Interviewer: The target is major sperm protein isoform alpha from Ascaris suum: AQSVPPGDINTQPSQKIVFNAPYDDKHTYHIKITNAGGRRIGWAIKTTNMRRLSVDPPCGVLDPKEKVLMAVSCDTFNAATEDLNNDRITIEWTNTPDGAAKQFRREWFQGDGMVRRKNLPIEYNL

The starting nanobody, numbered sequentially, is: EVQLQASGGGLVQPGGSLRLSCAASGITSDFDVMSWYRQAPGKQREVVATIYDDGRTKYQDSVEGRFTISRDMAKNTVYLQMNSLKPEDTAVYFCNAELLDEDYKQYWGQGTQVTVSS

Here is the predicted structure of the unmutated complex.
Amino acid sequence: AQSVPPGDINTQPSQKIVFNAPYDDKHTYHIKITNAGGRRIGWAIKTTNMRRLSVDPPCGVLDPKEKVLMAVSCDTFNAATEDLNNDRITIEWTNTPDGAAKQFRREWFQGDGMVRRKNLPIEYNL
Amino acid sequence: EVQLQASGGGLVQPGGSLRLSCAASGITSDFDVMSWYRQAPGKQREVVATIYDDGRTKYQDSVEGRFTISRDMAKNTVYLQMNSLKPEDTAVYFCNAELLDEDYKQYWGQGTQVTVSS
Repeated sequence: AQSVPPGDINTQPSQKIVFNAPYDDKHTYHIKITNAGGRRIGWAIKTTNMRRLSVDPPCGVLDPKEKVLMAVSCDTFNAATEDLNNDRITIEWTNTPDGAAKQFRREWFQGDGMVRRKNLPIEYNL
Repeated sequence: EVQLQASGGGLVQPGGSLRLSCAASGITSDFDVMSWYRQAPGKQREVVATIYDDGRTKYQDSVEGRFTISRDMAKNTVYLQMNSLKPEDTAVYFCNAELLDEDYKQYWGQGTQVTVSS
């Protein structure tokens, strides 16, 4: 099927996610994801380090101009011994099919439609 | 300077109720996320309830149905109505607020003690 590229999203923060020491307690911050395009999108999150990073909700549907506040949590870890580089969150999104109900479906990402991605690197301040 | 002032704690018998308030000052914009946390002696601080700028709420399982978080946008104040209090609810309660901009900003209030004793 012919696909129309999904429009843009905006995130706040737009460039990176920053966690701050100390890391002996669970940290939870939020990201605002806004559909800046003209079509309804389905969106989902991938992370590089599922052992210490978690997100909630991990996926959803956004109409144009709609936003979601997604929790990003970091479990405790030993910053002196673990690799602090190369962690990121990837937001993936695609247009929903015309007429689809407003409920996330994984199969939207498995078809011929274009999927766009945005990476937000994670910075761990010490 | 942004300040969060928590109040409303006290000593109450099991089954009783308290209402916590957290008033914000020093800020001209609305917070995106406000939460109540609690910390019992010897335990890690834990999130109890969260309210988002669109009015959605989330609760820790142990308090759902008993606690209600709400906010007054005009007064920049968040509340925690605590009903059916149990001894395990005894803790220092802290309010927390987030502004989601290019720099992550989180603000914490001073704690208010809640004690539930038989």

Designer: All the structures and binding effects here are computed predictions, not laboratory measurements.

Interviewer: Characterise the binding outcome of the first trial, Asp103→Glu in the binder's CDR3.

Designer: Improved binding is predicted, making this the running best. The starting design has no reliable pose, and the longer Glu103 makes no consistent contact with the target, so the contacts don't explain the gain.

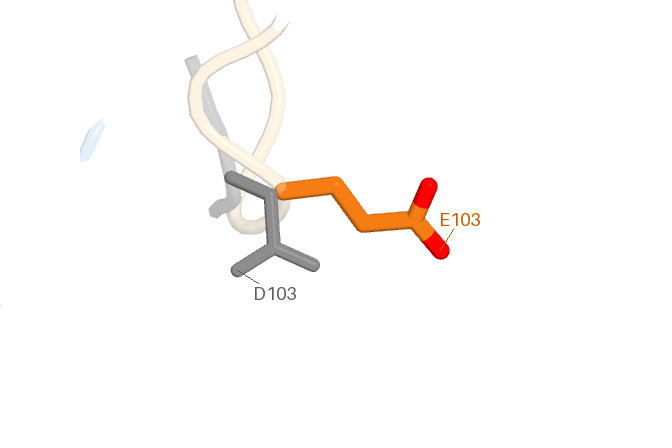
Asp103→Glu, with the old side chain gray and the new one orange; target residues, otherwise blue, are too distant to appear. Only one of the repeated predictions is pictured each time, with dashes for its possible hydrogen bonds; some don't hold up in repeat predictions, and the text doesn't count them.

Interviewer: Does binding survive Asp53→Arg, in CDR2, intact?

Designer: No, it is predicted to weaken greatly, so Asp53 stays. The aspartate only grazes the target's Lys67 and Leu69, but with arginine the binder has no reliable pose. A long positive side chain near that lysine is probably repelled.

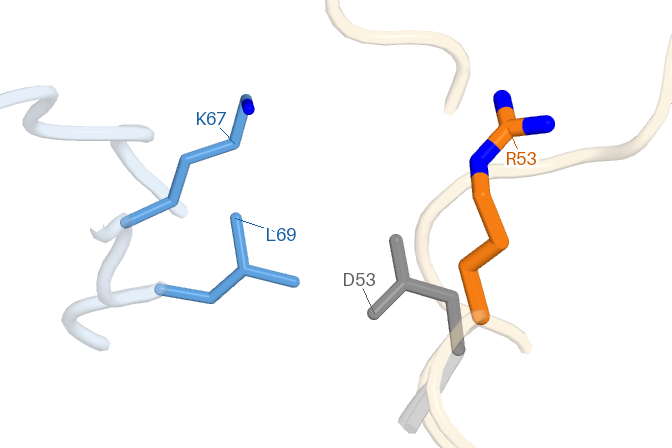
Asp53→Arg beside the target's Lys67 and Leu69.

Interviewer: Does Leu100→Val, in CDR3, weaken or strengthen the association?

Designer: It strengthens it in the prediction, and valine is carried forward. Leucine rests on the target's His30 and Lys32, while valine meets its His30, Ile31 and Leu69. The binder's Asp53 also gains a salt bridge to target Lys67. The shorter, branched side chain may fit more snugly against these strands.

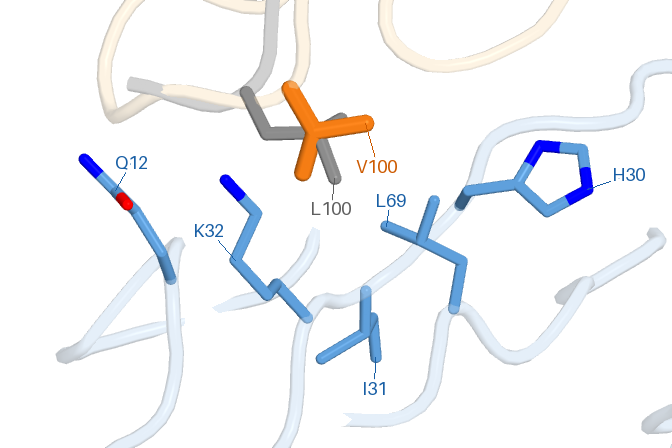
Leu100→Val among the target's Gln12, His30, Ile31, Lys32 and Leu69.

Interviewer: Evaluate Val100→Glu: better binder, worse binder, or equivalent?

Designer: A worse binder, as modelled. Glutamate gives up valine's packing and only brushes the target's Gln12 and Lys32. The binder's Asp32 and Glu103 gain some packing, but its Glu102 loses contact with target Pro13 and hydrogen bonds to Ser14. Even with a lysine nearby, this spot seems to prefer a nonpolar group.

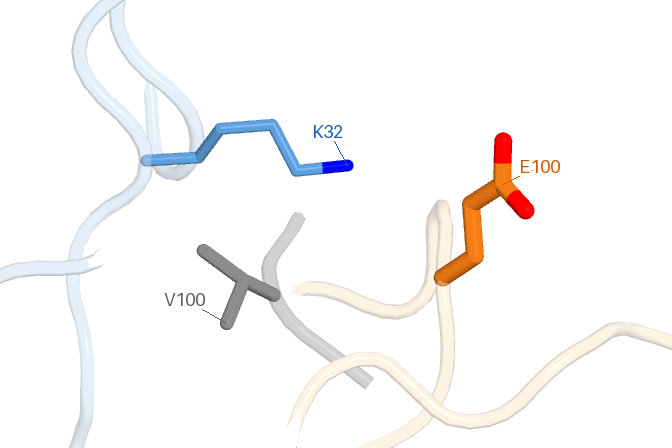
Val100→Glu near the target's Lys32, with the old binder overlaid on the new pose.

Interviewer: Would Val100→Tyr bind better or worse than the running best?

Designer: Far worse, by prediction. Valine's seat on the target's His30, Ile31 and Leu69 gives way to no dependable pose at all. The aromatic ring is probably too bulky for that space.

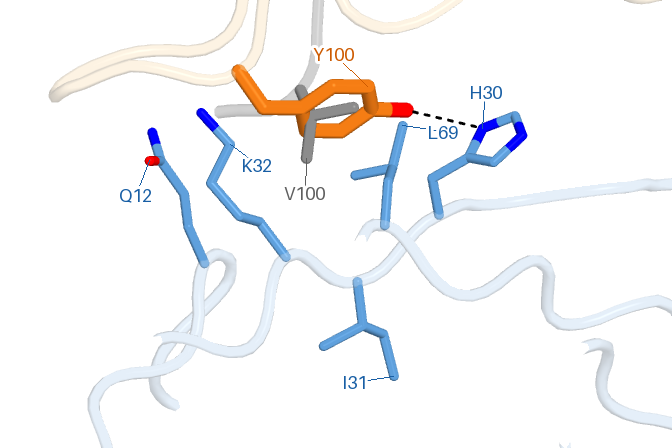
Val100→Tyr among the target's Gln12, His30, Ile31, Lys32 and Leu69.

Interviewer: Describe the binding consequence of Val100→Ala.

Designer: Decline, as predicted. Alanine only skims the target's Gln12, His30, Lys32 and Leu69, and the binder's Glu102 comes off target Pro13. A methyl group appears too small to replace valine's packing, so Val100 stays.

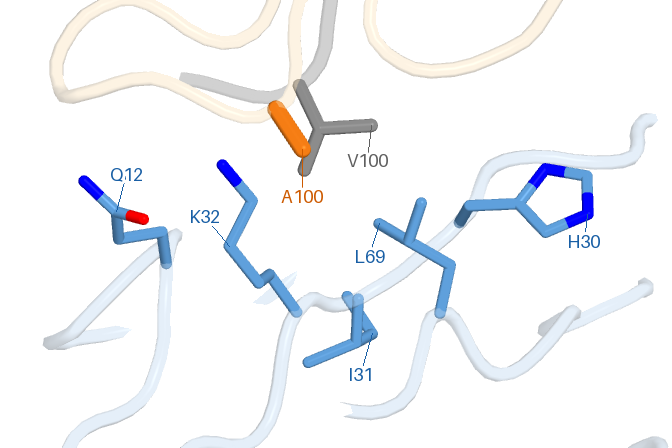
Val100→Ala among the target's Gln12, His30, Ile31, Lys32 and Leu69.

Interviewer: Characterise the binding outcome of Val33→Leu, in CDR1.

Designer: Impaired binding is expected, and Val33 is kept. Both side chains lie against the target's His30. With leucine, the binder's Val100 gains contact with target Lys32, but its Glu98 no longer rests on target Tyr29. The extra bulk may disturb neighbouring packing.

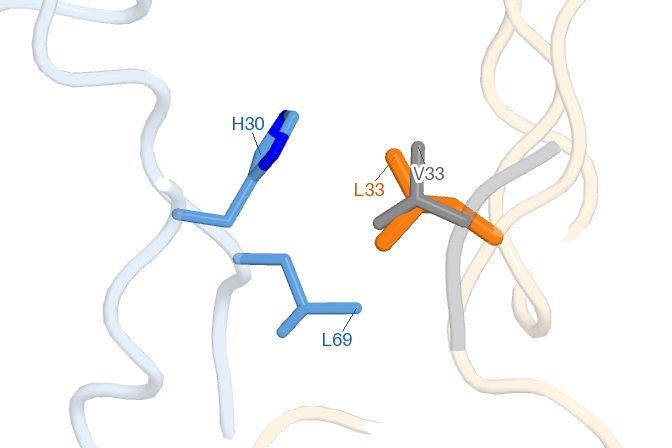
Val33→Leu beside the target's His30 and Leu69.

Interviewer: Does binding survive Phe31→Asp, also in CDR1, intact?

Designer: Yes, and it is predicted to improve, giving a new running best. Phenylalanine has no lasting contact, whereas aspartate lies against the target's Lys32 and Leu69 and forms salt bridges with both Lys32 and Lys67. An acid plausibly suits this pair of positive charges.

Elsewhere, the binder's Asp32 loses its bridge to target Lys32, while Asp101 gains one, plus a backbone hydrogen bond to target Gln12. The binder's Glu103 settles against Gln12, and its Glu102 loses packing on Pro13 and a bond to the Ser14 backbone.

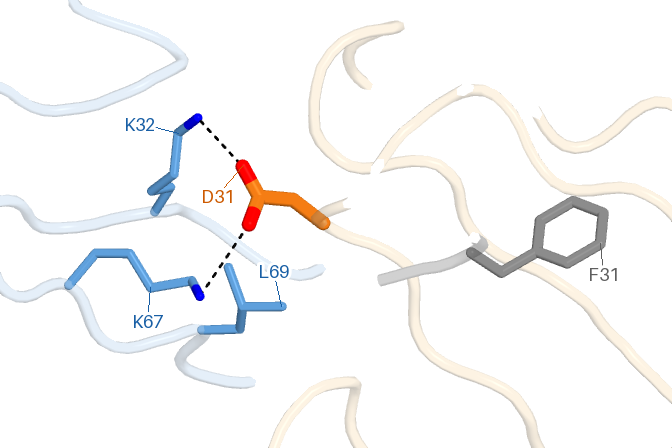
Phe31→Asp by the target's Lys32, Lys67 and Leu69, with the old binder overlaid on the new pose.

Interviewer: Does Asp31→Arg weaken or strengthen the association?

Designer: It weakens it sharply in the prediction, so Asp31 stays. In place of aspartate's two salt bridges, there is no trustworthy pose. Putting a positive charge by the target's Lys32 and Lys67 likely turns attraction into repulsion.

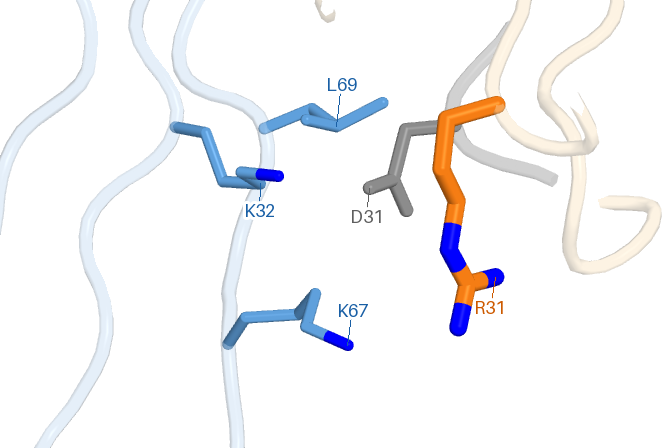
Asp31→Arg by the target's Lys32, Lys67 and Leu69.

Interviewer: Evaluate Thr57→Leu/Asp101→His, in CDR2 and CDR3: better, worse, or equivalent?

Designer: A better binder, as modelled, and both mutations are carried forward. Neither residue at binder position 57 touches the target consistently. His101 only brushes target Gln12, giving up aspartate's backbone hydrogen bond there and its salt bridge to Lys32. The binder's Tyr104 gains packing on target Ile17 but loses a bond to the Val18 backbone. These contacts don't readily explain the gain, and neither mutation can be credited alone.

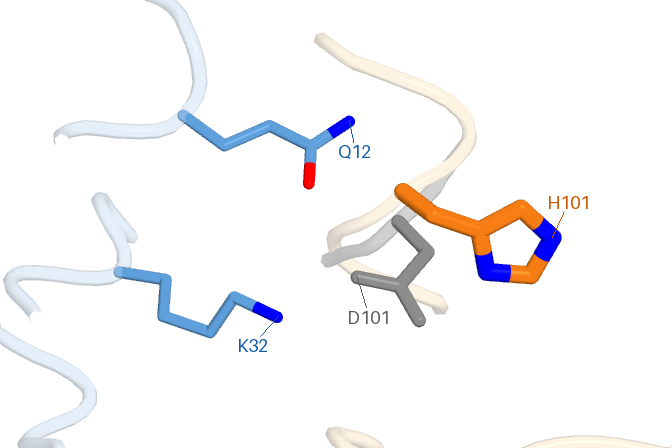
Asp101→His near the target's Gln12 and Lys32.

Interviewer: Would His101→Gly bind better or worse than the running best?

Designer: Worse is the prediction, so histidine remains. Glycine, like histidine, makes only glancing contact around the target's Gln12. The binder's Val100 and Glu102 gain packing, but its Glu103 loses hold of target Gln12 and Pro13. Glycine's flexibility may loosen CDR3.

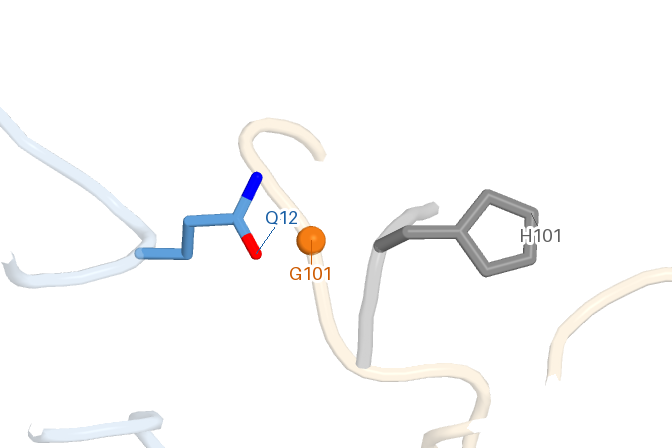
His101→Gly near the target's Gln12.

Interviewer: What is the binding consequence of Tyr104→Ile, in CDR3?

Designer: Decline, by prediction, and Tyr104 stays. Tyrosine spreads across the target's Pro13, Ile17, Val18 and Tyr29 and hydrogen-bonds to the Lys16 backbone. Isoleucine keeps only Tyr29. Again the binder's Glu103 lets go while Val100 and Glu102 gain packing. This broad patch seems to need the ring's reach and perhaps its hydroxyl.

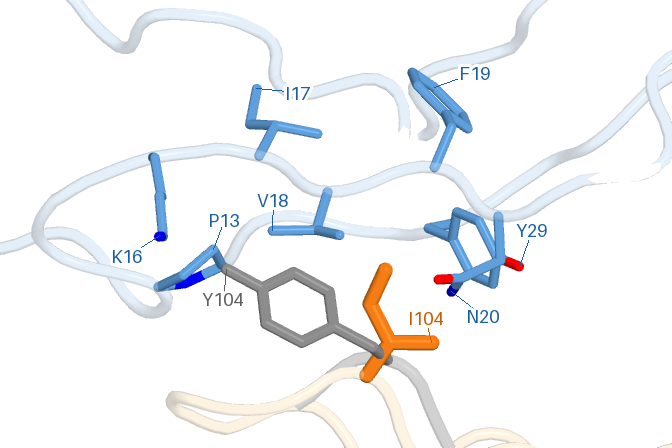
Tyr104→Ile among target residues including Pro13, Lys16, Ile17, Val18 and Tyr29.

Interviewer: Characterise the binding outcome of Glu103→Asp.

Designer: Impaired binding is predicted for this reversal, so glutamate stays. In the running best, Glu103 hydrogen-bonds to the target's Gln12 and lies against Gln12 and Pro13. Aspartate holds none of these contacts. It has the same charge but one carbon fewer, which suggests that reach matters.

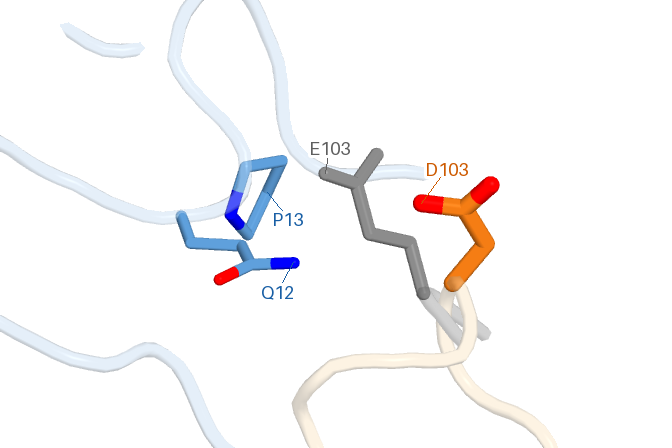
Glu103→Asp beside the target's Gln12 and Pro13.

Interviewer: Does binding survive Tyr52→Ala, in CDR2, intact?

Designer: No, the modelled binding weakens greatly, and Tyr52 is kept. Tyrosine hydrogen-bonds to the target's His30 and sits against His30 and Leu69. Alanine has no stable contact, and the binder adopts a different pose, suggesting that tyrosine helps fix its orientation.

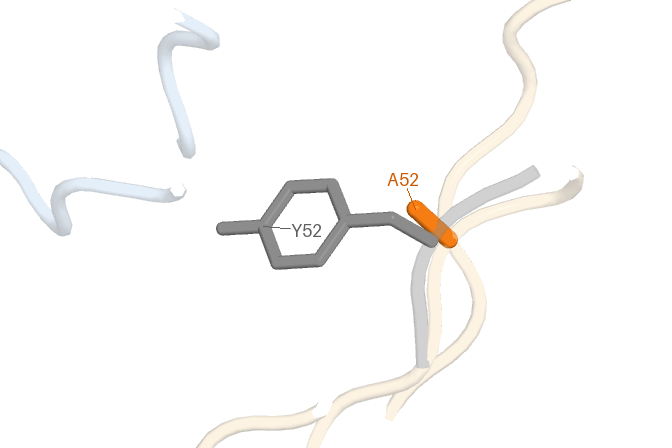
Tyr52→Ala, with the old binder overlaid on the new pose and no target residue near enough to show.

Interviewer: Does Asp31→Pro weaken or strengthen the association?

Designer: The prediction is that it weakens it, so aspartate remains. Proline loses the packing and both salt bridges to the target's lysines, and the binder's Glu103 detaches too. Its Asp32 picks up target Lys32, Arg45 makes a backbone hydrogen bond to target Asp25, and Val100 meets target Ile31, apparently without making up for the missing acid.

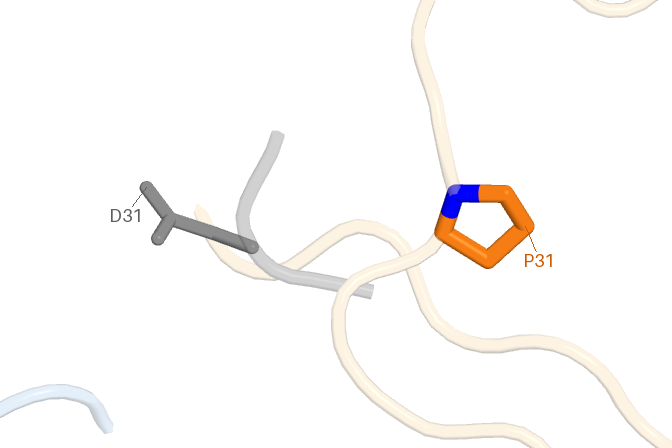
Asp31→Pro, with the old binder overlaid on the new pose and no target residue near enough to show.

Interviewer: Evaluate Asp53→Pro: better binder, worse binder, or equivalent?

Designer: A worse binder is expected, and Asp53 stays. Proline trades the salt bridge with target Lys67 for packing on Leu69. The binder's His101 gains a backbone hydrogen bond to target Gln12, while its Asp31 stops packing on target Lys32. Together with the arginine trial, this points to a preference for negative charge here.

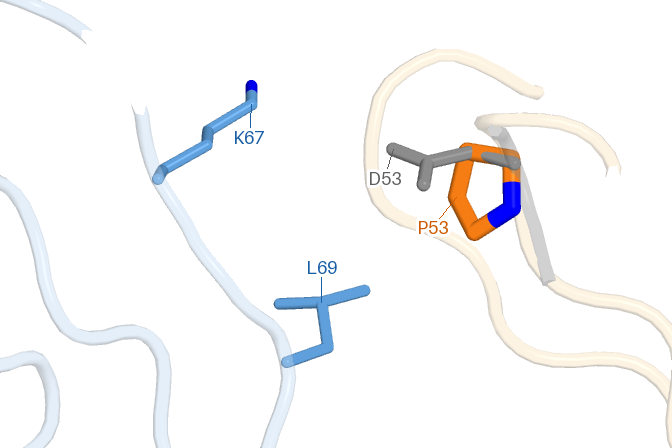
Asp53→Pro beside the target's Lys67 and Leu69.

Interviewer: Would Lys105→Ile, in CDR3, bind better or worse than the running best?

Designer: Neither; the prediction is about the same, and lysine is retained. Both side chains only graze the target's Tyr29, which may be why removing the charge matters so little.

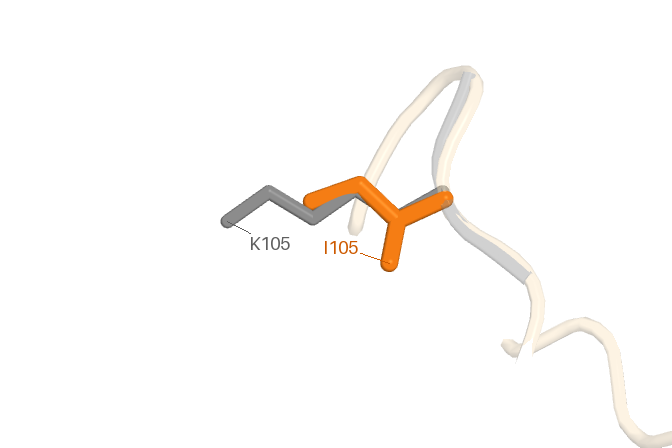
Lys105→Ile, with no target residue near enough to show.

Interviewer: Describe the binding consequence of Arg56→Pro, in CDR2.

Designer: Decline, and a large predicted one, so Arg56 stays. Arginine hydrogen-bonds to the backbone of target Leu69, while proline makes no steady contact. The pose shifts, parting the binder's Asp31 from target Lys67 and its Tyr52 from target His30. Proline cannot donate a hydrogen bond and may also distort CDR2.

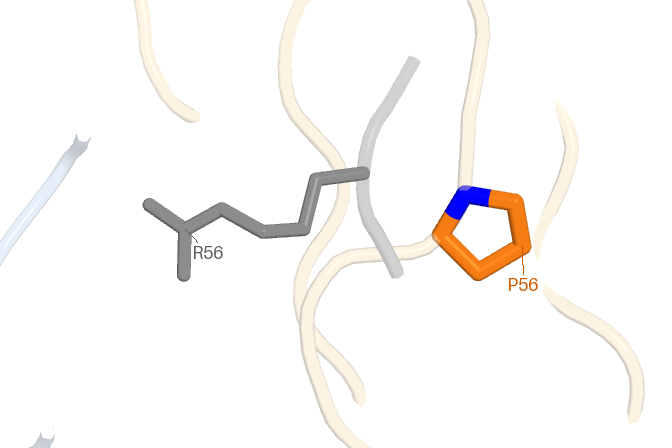
Arg56→Pro, with the old binder overlaid on the new pose and no target residue near enough to show.

Interviewer: Which design is best overall?

Designer: The one carrying Phe31→Asp/Thr57→Leu/Leu100→Val/Asp101→His/Asp103→Glu. It is predicted to bind far better than the start, with a confidently modelled interface.

Its sequence is: EVQLQASGGGLVQPGGSLRLSCAASGITSDDDVMSWYRQAPGKQREVVATIYDDGRLKYQDSVEGRFTISRDMAKNTVYLQMNSLKPEDTAVYFCNAELVHEEYKQYWGQGTQVTVSS

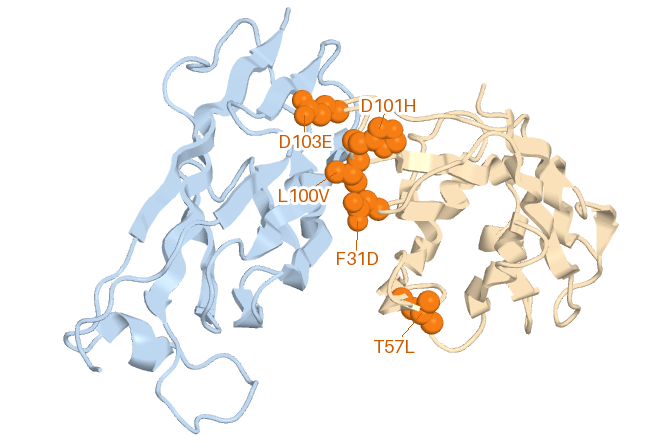
The final complex, with the target pale blue, the binder pale orange and side chains that differ from the start as orange spheres.

Interviewer: What does this target want from a binder?

Designer: The predictions favor acids at binder positions 31 and 53, facing the target's Lys32 and Lys67. Around its His30 and Leu69, they favor compact valines at binder positions 33 and 100, with Tyr52 packing and hydrogen-bonding, and Arg56 reaching the target backbone. In CDR3 they favor the longer acid at 103, for the target's Gln12 and Pro13, and tyrosine at 104, for the patch including Ile17, Val18 and Tyr29.

The binder's Glu98 and Gln106 also contact the target strand from Thr28 to His30, its Lys58 pairs with target Asp56, and its framework Gln44 bonds to the Asp24 backbone, though no trial mutates these.

The predictions disfavor arginine near the target's lysines, proline at binder positions 31, 53 or 56, glycine at 101, extra bulk at 33, and trimming either contact tyrosine. At 100, they go against side chains that are charged, much smaller than valine or larger than it.